The target is a tetrapyrrole biosynthesis glutamyl-tRNA reductase dimerisation domain-containing protein from Hydrogenophaga.

Target sequence: MTESELDPRRLRQVVAPAVDAVCAHRMACGRTPDREQLTAIREALEDHVLQALQQVDLTVMPRDWSWERAAEAFAAELAEVLMKQR

Starting nanobody binder, numbered sequentially along its chain: DVQLVESGGGLVQAGGSLGLSCAASGTFSVALLMGWYRQAPGKQREMVATSLTPSLTLYADSAKGRFTISRDNAKNTVYLQMNSLKPEDTAVYYCNYIIYGRGGPIPNYWGQGTQVTVSS

Modelled complex:
């Protein structure tokens, strides 16, 4: 996958459910993130998902592969890691 | 640091089967991608099978129907079962992980490779 095919606005949309999950978890634990903390969470998840996507070898991907499905799955796994941190 | 160790390679007759494994050891939070690649002499490395996440598996056309990737996240181990082997499957097989460490995603970790030789 090339960077020109990756729309940052679309990546944000795909990652948003994972950000929401982390935020909801922190709210349940009495640690509701403020605006700056929420921005940091979103940017870290988007950046880490993007870095993971850049490691995928697109020359052998099947025609029906979807970077959005992969990004969603990566984001969910990373959100689980963040929610387990104290 | 993270180390990858491949095993299971060897010499097998055409039509035979071989199972490869690759275990990750070291300090990291989760393995995101676990995959198998191969490189024959004079050719470029190619993907054989990739587990992008536990729920998303991809195969090269040359592997479909013959090879099966599986992963055990508890052991940080990925497997490749190779059936109906052909001489053109002869190559060094490498495992590759994308892991999430203390400082975020860590770029491509590769094993040293394991030789698979299929005789006609």
């Amino acid at each position: 996958m090339t960077e020109s095919e990756l729309d940052p606005r679309r990546l944000r949309q795909v990652v948003a459910p994972a950000v929401d999950a982390v935020c909801a978890h922190r709210m349940a634990c009495g640690r509701t993130p403020d605006r700056e903390q929420l921005t940091a969470i979103r940017e870290a998840l988007e950046d880490h998902v993007l870095q993971a996507l850049q490691q995928v070898d697109l020359t052998v991907m099947p025609r029906d592969w979807s970077w959005e499905r992969a990004a969603e799955a990566f984001a969910a796994e990373l959100a689980e890691v963040l929610m387990k941190q104290r | 640091d993270v180390q990858l160790v491949e095993s299971g390679g060897g010499l097998v007759q055409a039509g035979g089967s071989l199972g490869l494994s690759c275990a990750a050891s070291g300090t990291f939070s989760v393995a995101l991608l676990m995959g198998w690649y191969r490189q024959a002499p004079g050719k470029q490395r190619e993907m054989v099978a990739t587990s992008l996440t536990p729920s998303l598996t991809l195969y090269a056309d040359s592997a479909k129907g013959r090879f099966t990737i599986s992963r055990d996240n508890a052991k940080n181990t990925v497997y490749l079962q190779m059936n109906s082997l052909k001489p053109e499957d002869t190559a060094v097989y490498y495992c590759n992980y994308i892991i999430y460490g203390r400082g975020g995603p860590i770029p491509n970790y590769w094993g040293q490779g394991t030789q698979v030789t299929v005789s006609s």

All structures and binding effects described here are computed predictions, not measurements.

Trial 1 makes the replacement Leu56→Tyr in the binder's CDR2, where the leucine rests against target Ala70. The variant scores far above the starting design and becomes the incumbent, the design on which further replacements are made. Tyrosine keeps that contact, lies against target Arg69 and hydrogen-bonds to the backbone of target Ser66. The site probably suits a broad ring with a polar tip.

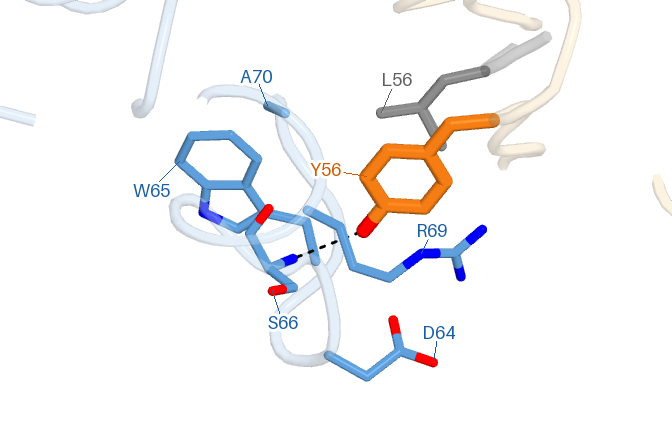
Leu56→Tyr, with the old side chain gray, the new one orange, and target residues including Ser66, Arg69 and Ala70 blue. Only one of the repeated predictions is pictured each time, with dashes for its possible hydrogen bonds; the text follows the consensus of the predictions, so the two can differ.

Trial 2 combines Tyr56→Leu with Tyr100→Leu, Gly103→Ser and Pro105→Arg in CDR3. Tyr56 makes the contacts just described, Tyr100 meets target His48, Leu78 and Val81, and the other two only graze the target. The predicted effect is strongly negative. Leu56 touches only target Trp65, and Leu100 only target Val81. Losing the hydrogen bond and ring at position 56 is a likely cause, given trial 1.

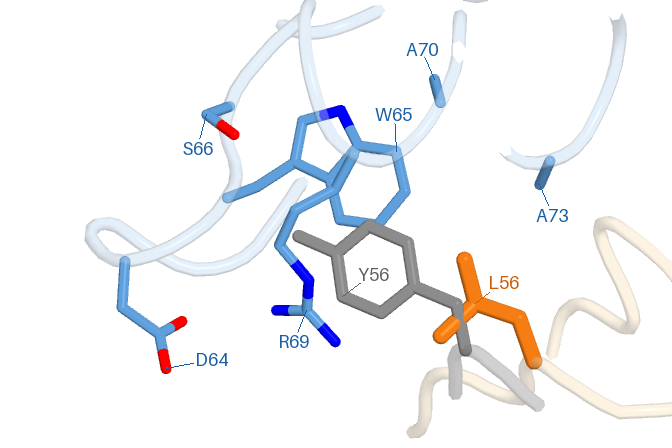
Tyr56→Leu beside target Trp65, Ser66, Arg69 and Ala70.

Trial 3 tests Pro54→Arg in CDR2, where proline brushes target Glu77. The design ranks worse than the incumbent. Arginine forms a salt bridge with that glutamate, so the contacts do not explain the loss; perhaps proline's rigidity helps shape the loop.

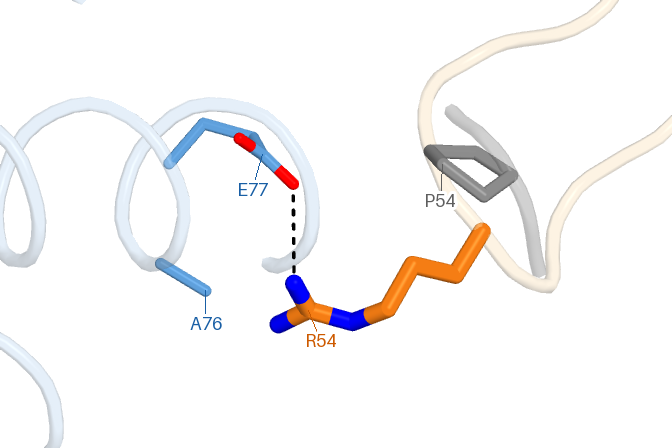
Pro54→Arg near target Ala76 and Glu77.

Trial 4 pairs Leu52→Ile with Thr53→Gly in CDR2. Leu52 only skims target Trp65, Ala70 and Phe74, while Thr53 sits against target Ala73 and Phe74. The pair is predicted to improve binding and is carried forward. Ile52 settles against all four residues, while Gly53 just reaches target Glu77. Removing the threonine side chain may let isoleucine sit closer to this nonpolar patch, although the two effects cannot be separated.

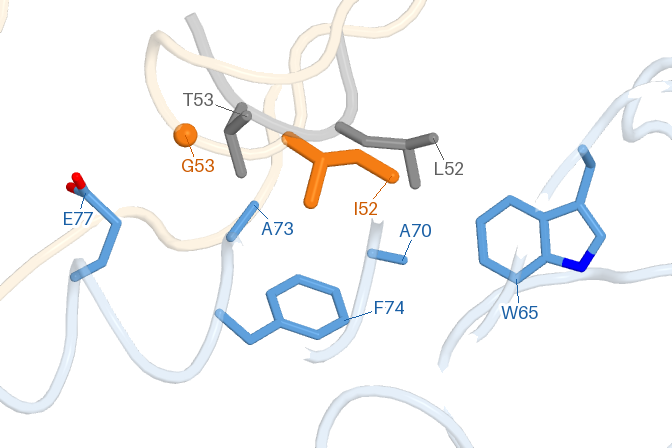
Leu52→Ile and Thr53→Gly with target Trp65, Ala70, Ala73, Phe74 and Glu77.

Trial 5 introduces Ile52→Met, Tyr56→Met, Arg102→Asn and Gly104→Gln. Ile52 holds the nonpolar patch, and Tyr56 lies along target Trp65, Arg69 and Ala70; the two CDR3 residues make little or no contact. This variant scores below the incumbent. Met52 gives up target Ala73, and Met56 retains the packing but lacks the hydrogen bond to target Ser66. Flexible hydrophobic chains may be poor substitutes for these more rigid shapes.

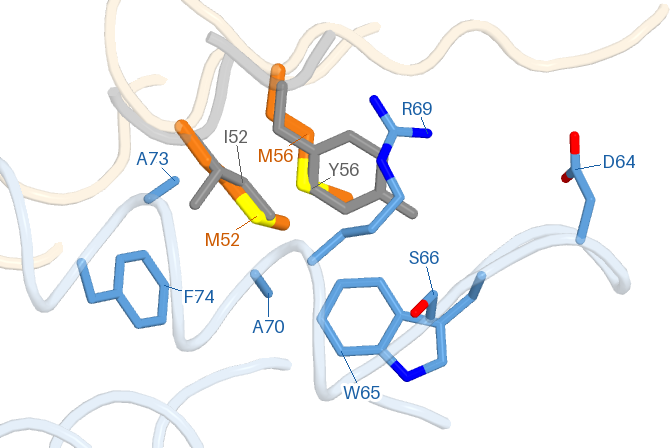
Tyr56→Met and Ile52→Met among target Trp65, Ser66, Arg69, Ala70, Ala73 and Phe74.

Trial 6 makes Tyr56→Glu and Gly104→Tyr, replacing the same hydrogen-bonded ring and a glycine that grazes target His48 and Gln51. It ranks far worse. Glu56 forms a salt bridge with target Arg69 but loses target Trp65, Ser66 and Ala70, while Tyr104 leans on target Gln51. The backbone hydrogen bond from binder Ser55 to target Arg69 also disappears. A charge pair apparently cannot make up for the lost fit.

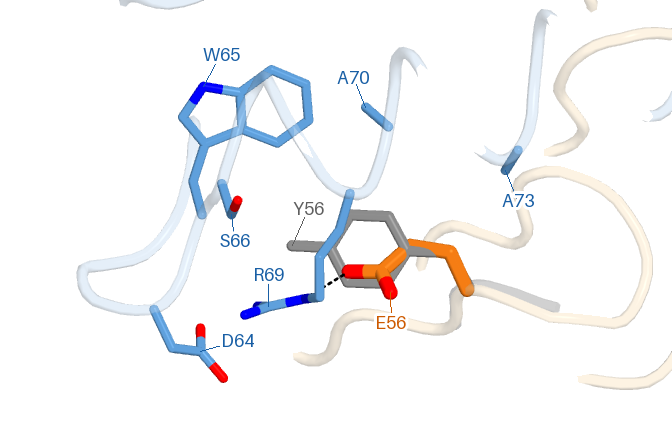
Tyr56→Glu beside target Trp65, Ser66, Arg69 and Ala70.

Trial 7 combines Ala31→Lys in CDR1 with Arg102→His, Ile106→Leu and Asn108→Ala in CDR3. Ala31 and Arg102 have no stable partners. Ile106 covers target His48, Gln51 and Ala52, and both its backbone and Asn108 hydrogen-bond to target Gln55. The set is predicted to impair binding. Leu106 and Ala108 merely brush that glutamine, and the other two add little. Binder Pro105 takes over the packing, so the missing hydrogen bonds are a plausible cause.

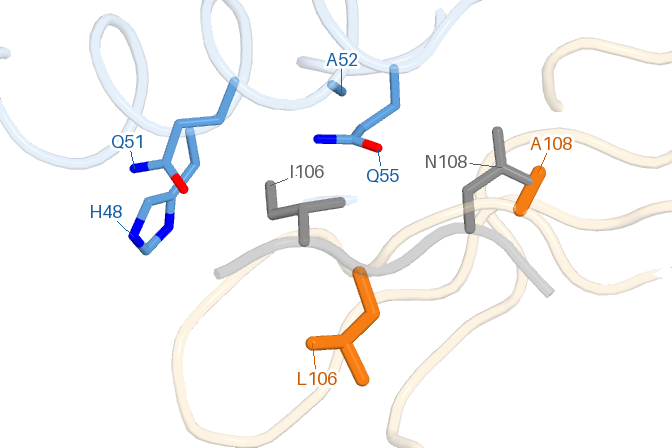
Ile106→Leu and Asn108→Ala with target His48, Gln51, Ala52 and Gln55.

Trial 8 tests Tyr100→Ile with Gly103→Leu. The tyrosine spans target His48, Leu78 and Val81, whereas the glycine has no lasting contact. The predicted effect is negative. Ile100 keeps only target Leu78, and Leu103 reaches target His48 and Leu82. Isoleucine, which branches close to the backbone, may be poorly shaped to reach target Val81 as well.

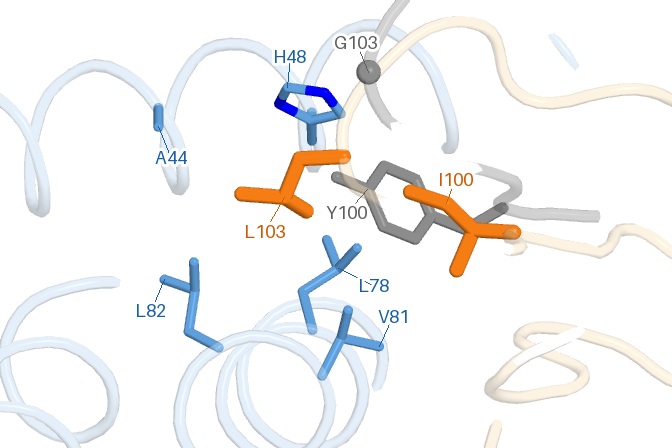
Tyr100→Ile and Gly103→Leu near target His48, Leu78, Val81 and Leu82.

Trial 9 makes Ile52→Leu, Gly53→Val, Tyr56→Ile and Arg102→Gly. Ile52 and Tyr56 cover the target surface from Trp65 to Phe74, Gly53 skims target Glu77, and Arg102 is unengaged. The result scores far below the incumbent. Val53 meets target Ala73 and Glu77, but Leu52 loses that alanine and Ile56 holds only target Arg69; Gly102 adds little. Much of the CDR2 fit is undone, which probably explains the drop.

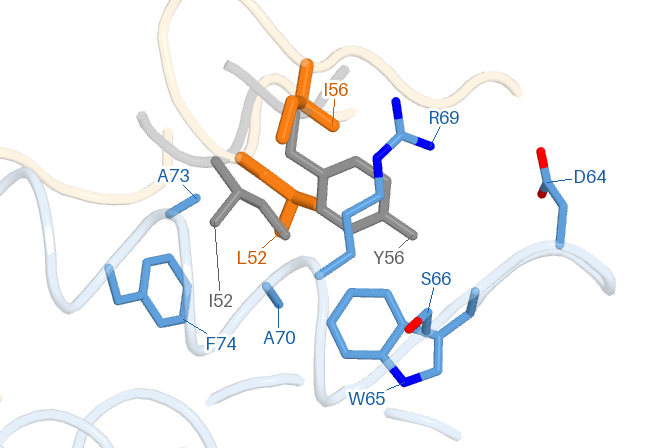
Ile52→Leu and Tyr56→Ile among target Trp65, Arg69, Ala70, Ala73 and Phe74.

Trial 10 examines Leu33→Phe in CDR1, where leucine contacts target Phe74. The ranking is essentially unchanged, and the incumbent stays. Phenylalanine keeps that contact and adds target Val56, suggesting that there is room for a ring but little to gain from it alone.

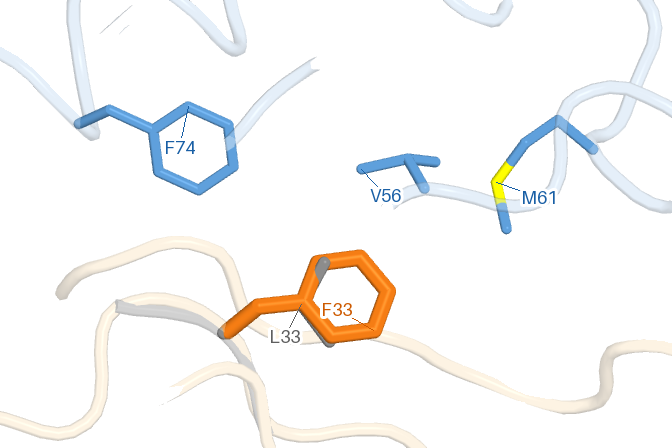
Leu33→Phe with target Val56, Met61 and Phe74.

Trial 11 makes Gly101→Ser at a CDR3 position with no persistent target contact. The predicted effect is about neutral, and the replacement is not kept. Serine finds no partner either, which probably explains the tolerance.

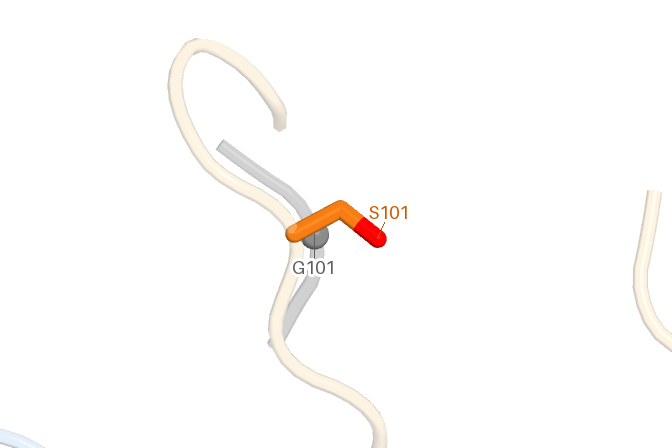
Gly101→Ser, with no target residue near enough to show.

Trial 12 joins Leu32→Tyr in CDR1 to Tyr100→Arg, Arg102→Lys and Gly103→Leu. Leu32 rests on target Phe74 and Leu78, and Tyr100 on target His48, Leu78 and Val81; the other two lack steady partners. The combination is predicted to impair binding severely. Tyr32 trades target Leu78 for Ala52, Arg100 retains only target Leu78, and positions 102 and 103 stay unengaged. Added polarity and charge probably suit this hydrophobic helix face poorly.

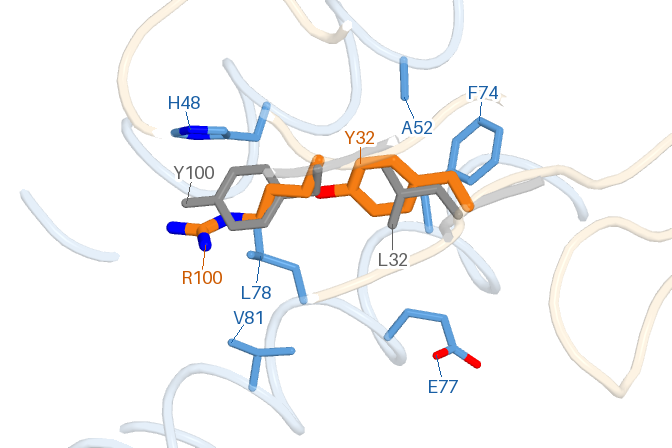
Leu32→Tyr and Tyr100→Arg near target His48, Ala52, Phe74, Leu78 and Val81.

Trial 13 pairs Pro54→Ile with Tyr56→Arg. The proline lightly touches target Glu77, and the tyrosine engages target Trp65, Ser66, Arg69 and Ala70. This design ranks far worse. Ile54 makes the same faint contact as proline, but Arg56 is left against only target Arg69, placing two positive charges together. Repulsion likely compounds the loss of the ring.

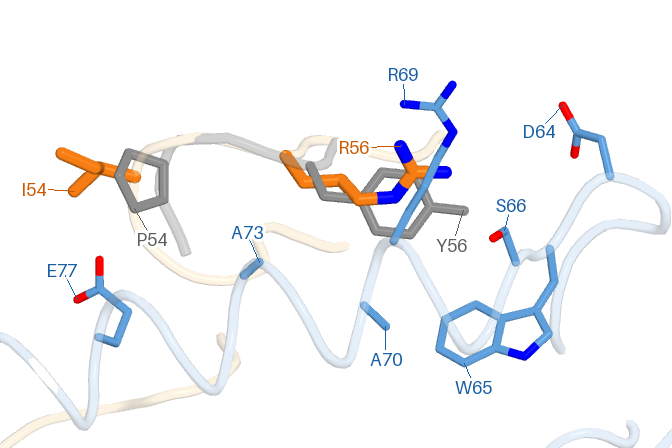
Tyr56→Arg and Pro54→Ile with target Ser66, Arg69, Ala70 and Glu77.

Trial 14 combines Leu33→Phe, Leu58→Tyr, Tyr100→Leu and Gly101→Ser. Leu58, in CDR2, touches target Pro62 and Trp65. Leu33 meets target Phe74, Tyr100 meets target His48, Leu78 and Val81, and Gly101 has no partner. The variant scores above the incumbent and takes its place, with all four replacements.

Tyr58 lies along the target loop from Pro62 to Trp65 and hydrogen-bonds to the backbone of target Arg63. Phe33 adds target Val56, Leu100 keeps target Leu78 and Val81, and Ser101 remains free. In the binder framework, Tyr37 gains a hydrogen bond to the backbone of target Asp57. Because Phe33 and Ser101 are each neutral alone, Tyr58 is a plausible contributor, but its effect is not isolated.

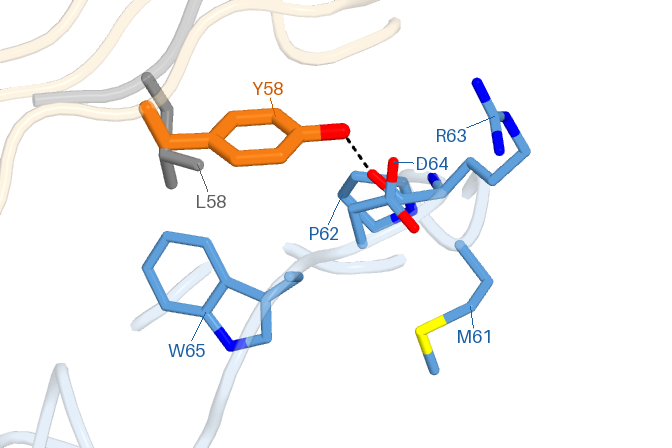
Leu58→Tyr beside target Met61, Pro62, Arg63, Asp64 and Trp65.

Trial 15 makes Tyr56→Leu and Tyr58→Ala, replacing rings that hydrogen-bond to the target backbone at Ser66 and Arg63, respectively. The predicted effect is negative. Leu56 still rests on target Arg69 and Ala70, but Ala58 scarcely reaches target Trp65. Neither side chain can form a hydrogen bond, which likely loosens the hold on this loop.

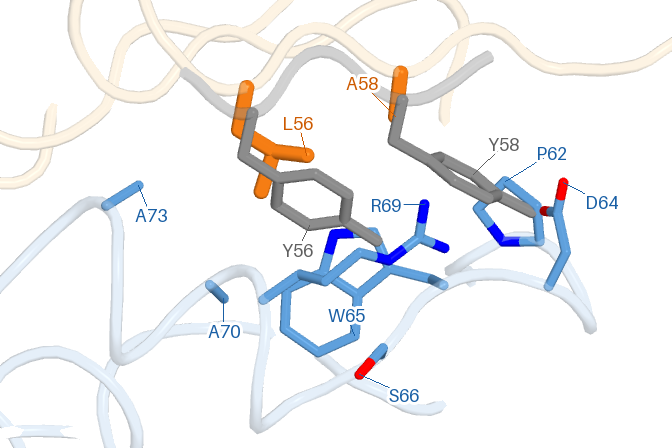
Tyr56→Leu and Tyr58→Ala with target Pro62, Trp65, Ser66, Arg69 and Ala70.

Trial 16 tests Ile52→Phe, where isoleucine now contacts target Ala70, Ala73 and Phe74. The replacement is predicted to impair binding greatly. The ring loses target Ala73 and adds target Val56, Met61 and Trp65, while binder Phe33 parts from target Val56 and binder Tyr37 from target Asp57. The extra bulk may gain its contacts by displacing other parts of the interface.

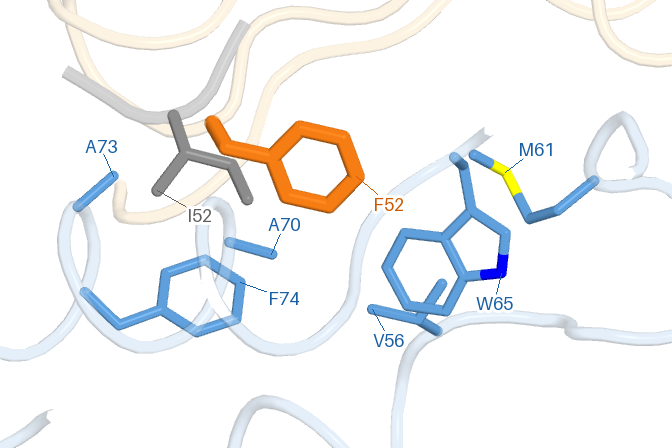
Ile52→Phe among target Val56, Met61, Trp65, Ala70, Ala73 and Phe74.

Trial 17 makes Gly53→Val, at a residue that only brushes target Glu77. It scores far below the incumbent. Valine makes the same marginal contact, so its own contacts do not explain the result. Binder Tyr37 and Gln44 lose target Asp57 and Val60, respectively, hinting that a branched residue here alters the loop and shifts the whole binder. That would also fit trials 4 and 9.

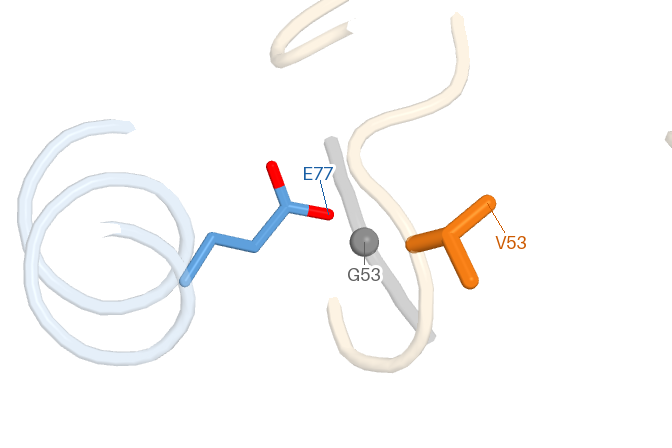
Gly53→Val near target Glu77.

Trial 18 pairs Phe33→Leu with Leu100→Tyr. Phe33 lies against target Val56 and Phe74, and Leu100 against target Leu78 and Val81. The design ranks worse. Leu33 loses target Val56, Tyr100 regains target His48, and binder Tyr58 loses its hydrogen bond to target Arg63. This suggests that Phe33, Leu100 or both contribute to the gain in trial 14, perhaps by helping to seat Tyr58.

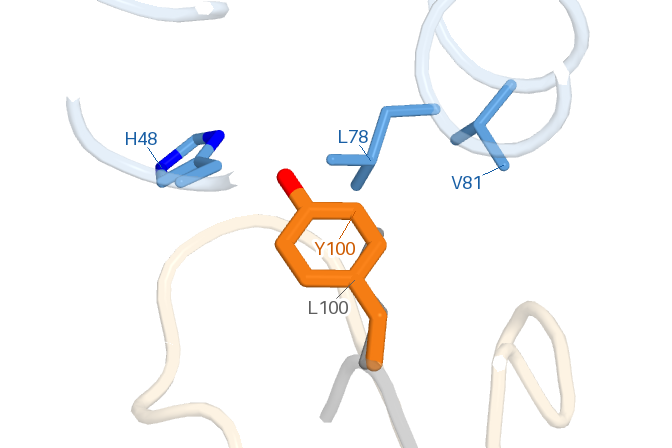
Leu100→Tyr with target His48, Leu78 and Val81.

The best design overall is the incumbent from trial 14, carrying Leu33→Phe, Leu52→Ile, Thr53→Gly, Leu56→Tyr, Leu58→Tyr, Tyr100→Leu and Gly101→Ser. It ranks far better than the start, and its interface is predicted with confidence.

Final sequence: DVQLVESGGGLVQAGGSLGLSCAASGTFSVALFMGWYRQAPGKQREMVATSIGPSYTYYADSAKGRFTISRDNAKNTVYLQMNSLKPEDTAVYYCNYIILSRGGPIPNYWGQGTQVTVSS

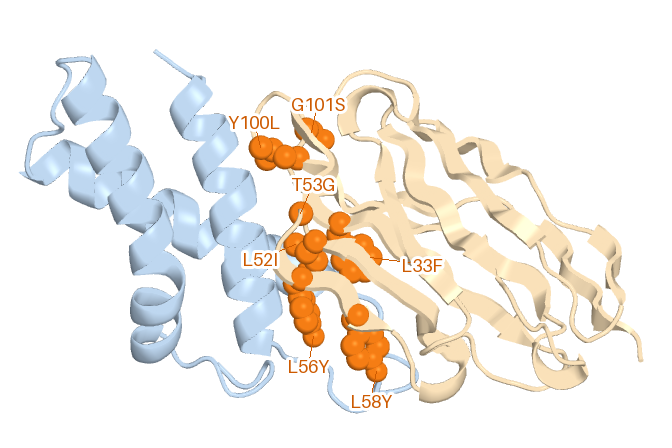
The whole final complex, with the target pale blue, the binder pale orange and the side chains that differ from the start as orange spheres.

Against this target, the predictions favor a binder that combines well-fitted hydrophobic packing with hydrogen bonds to the target backbone. The clearest preference is for tyrosine at binder position 56, whose ring covers target Trp65, Arg69 and Ala70 while it bonds to target Ser66. Binder Tyr58 appears to play a similar part at target Arg63, though it is tested only in combination. Nearby, the favored CDR2 has a medium-sized isoleucine at 52, glycine at 53 and proline at 54.

Elsewhere, the predictions favor nonpolar side chains at binder positions 32, 33 and 100, facing target Val56, Phe74, Leu78 and Val81, and the retention of binder Ile106 and Asn108 beside target Gln55. These preferences rest on grouped replacements. The changes to avoid in the binder are a bulky ring at 52, valine at 53, arginine at 54, either charge at 56, and probably added polarity at 32 or charge at 100. A new salt bridge or a wider set of contacts is not enough to improve predicted binding, so each addition should be weighed against the fit it may disturb.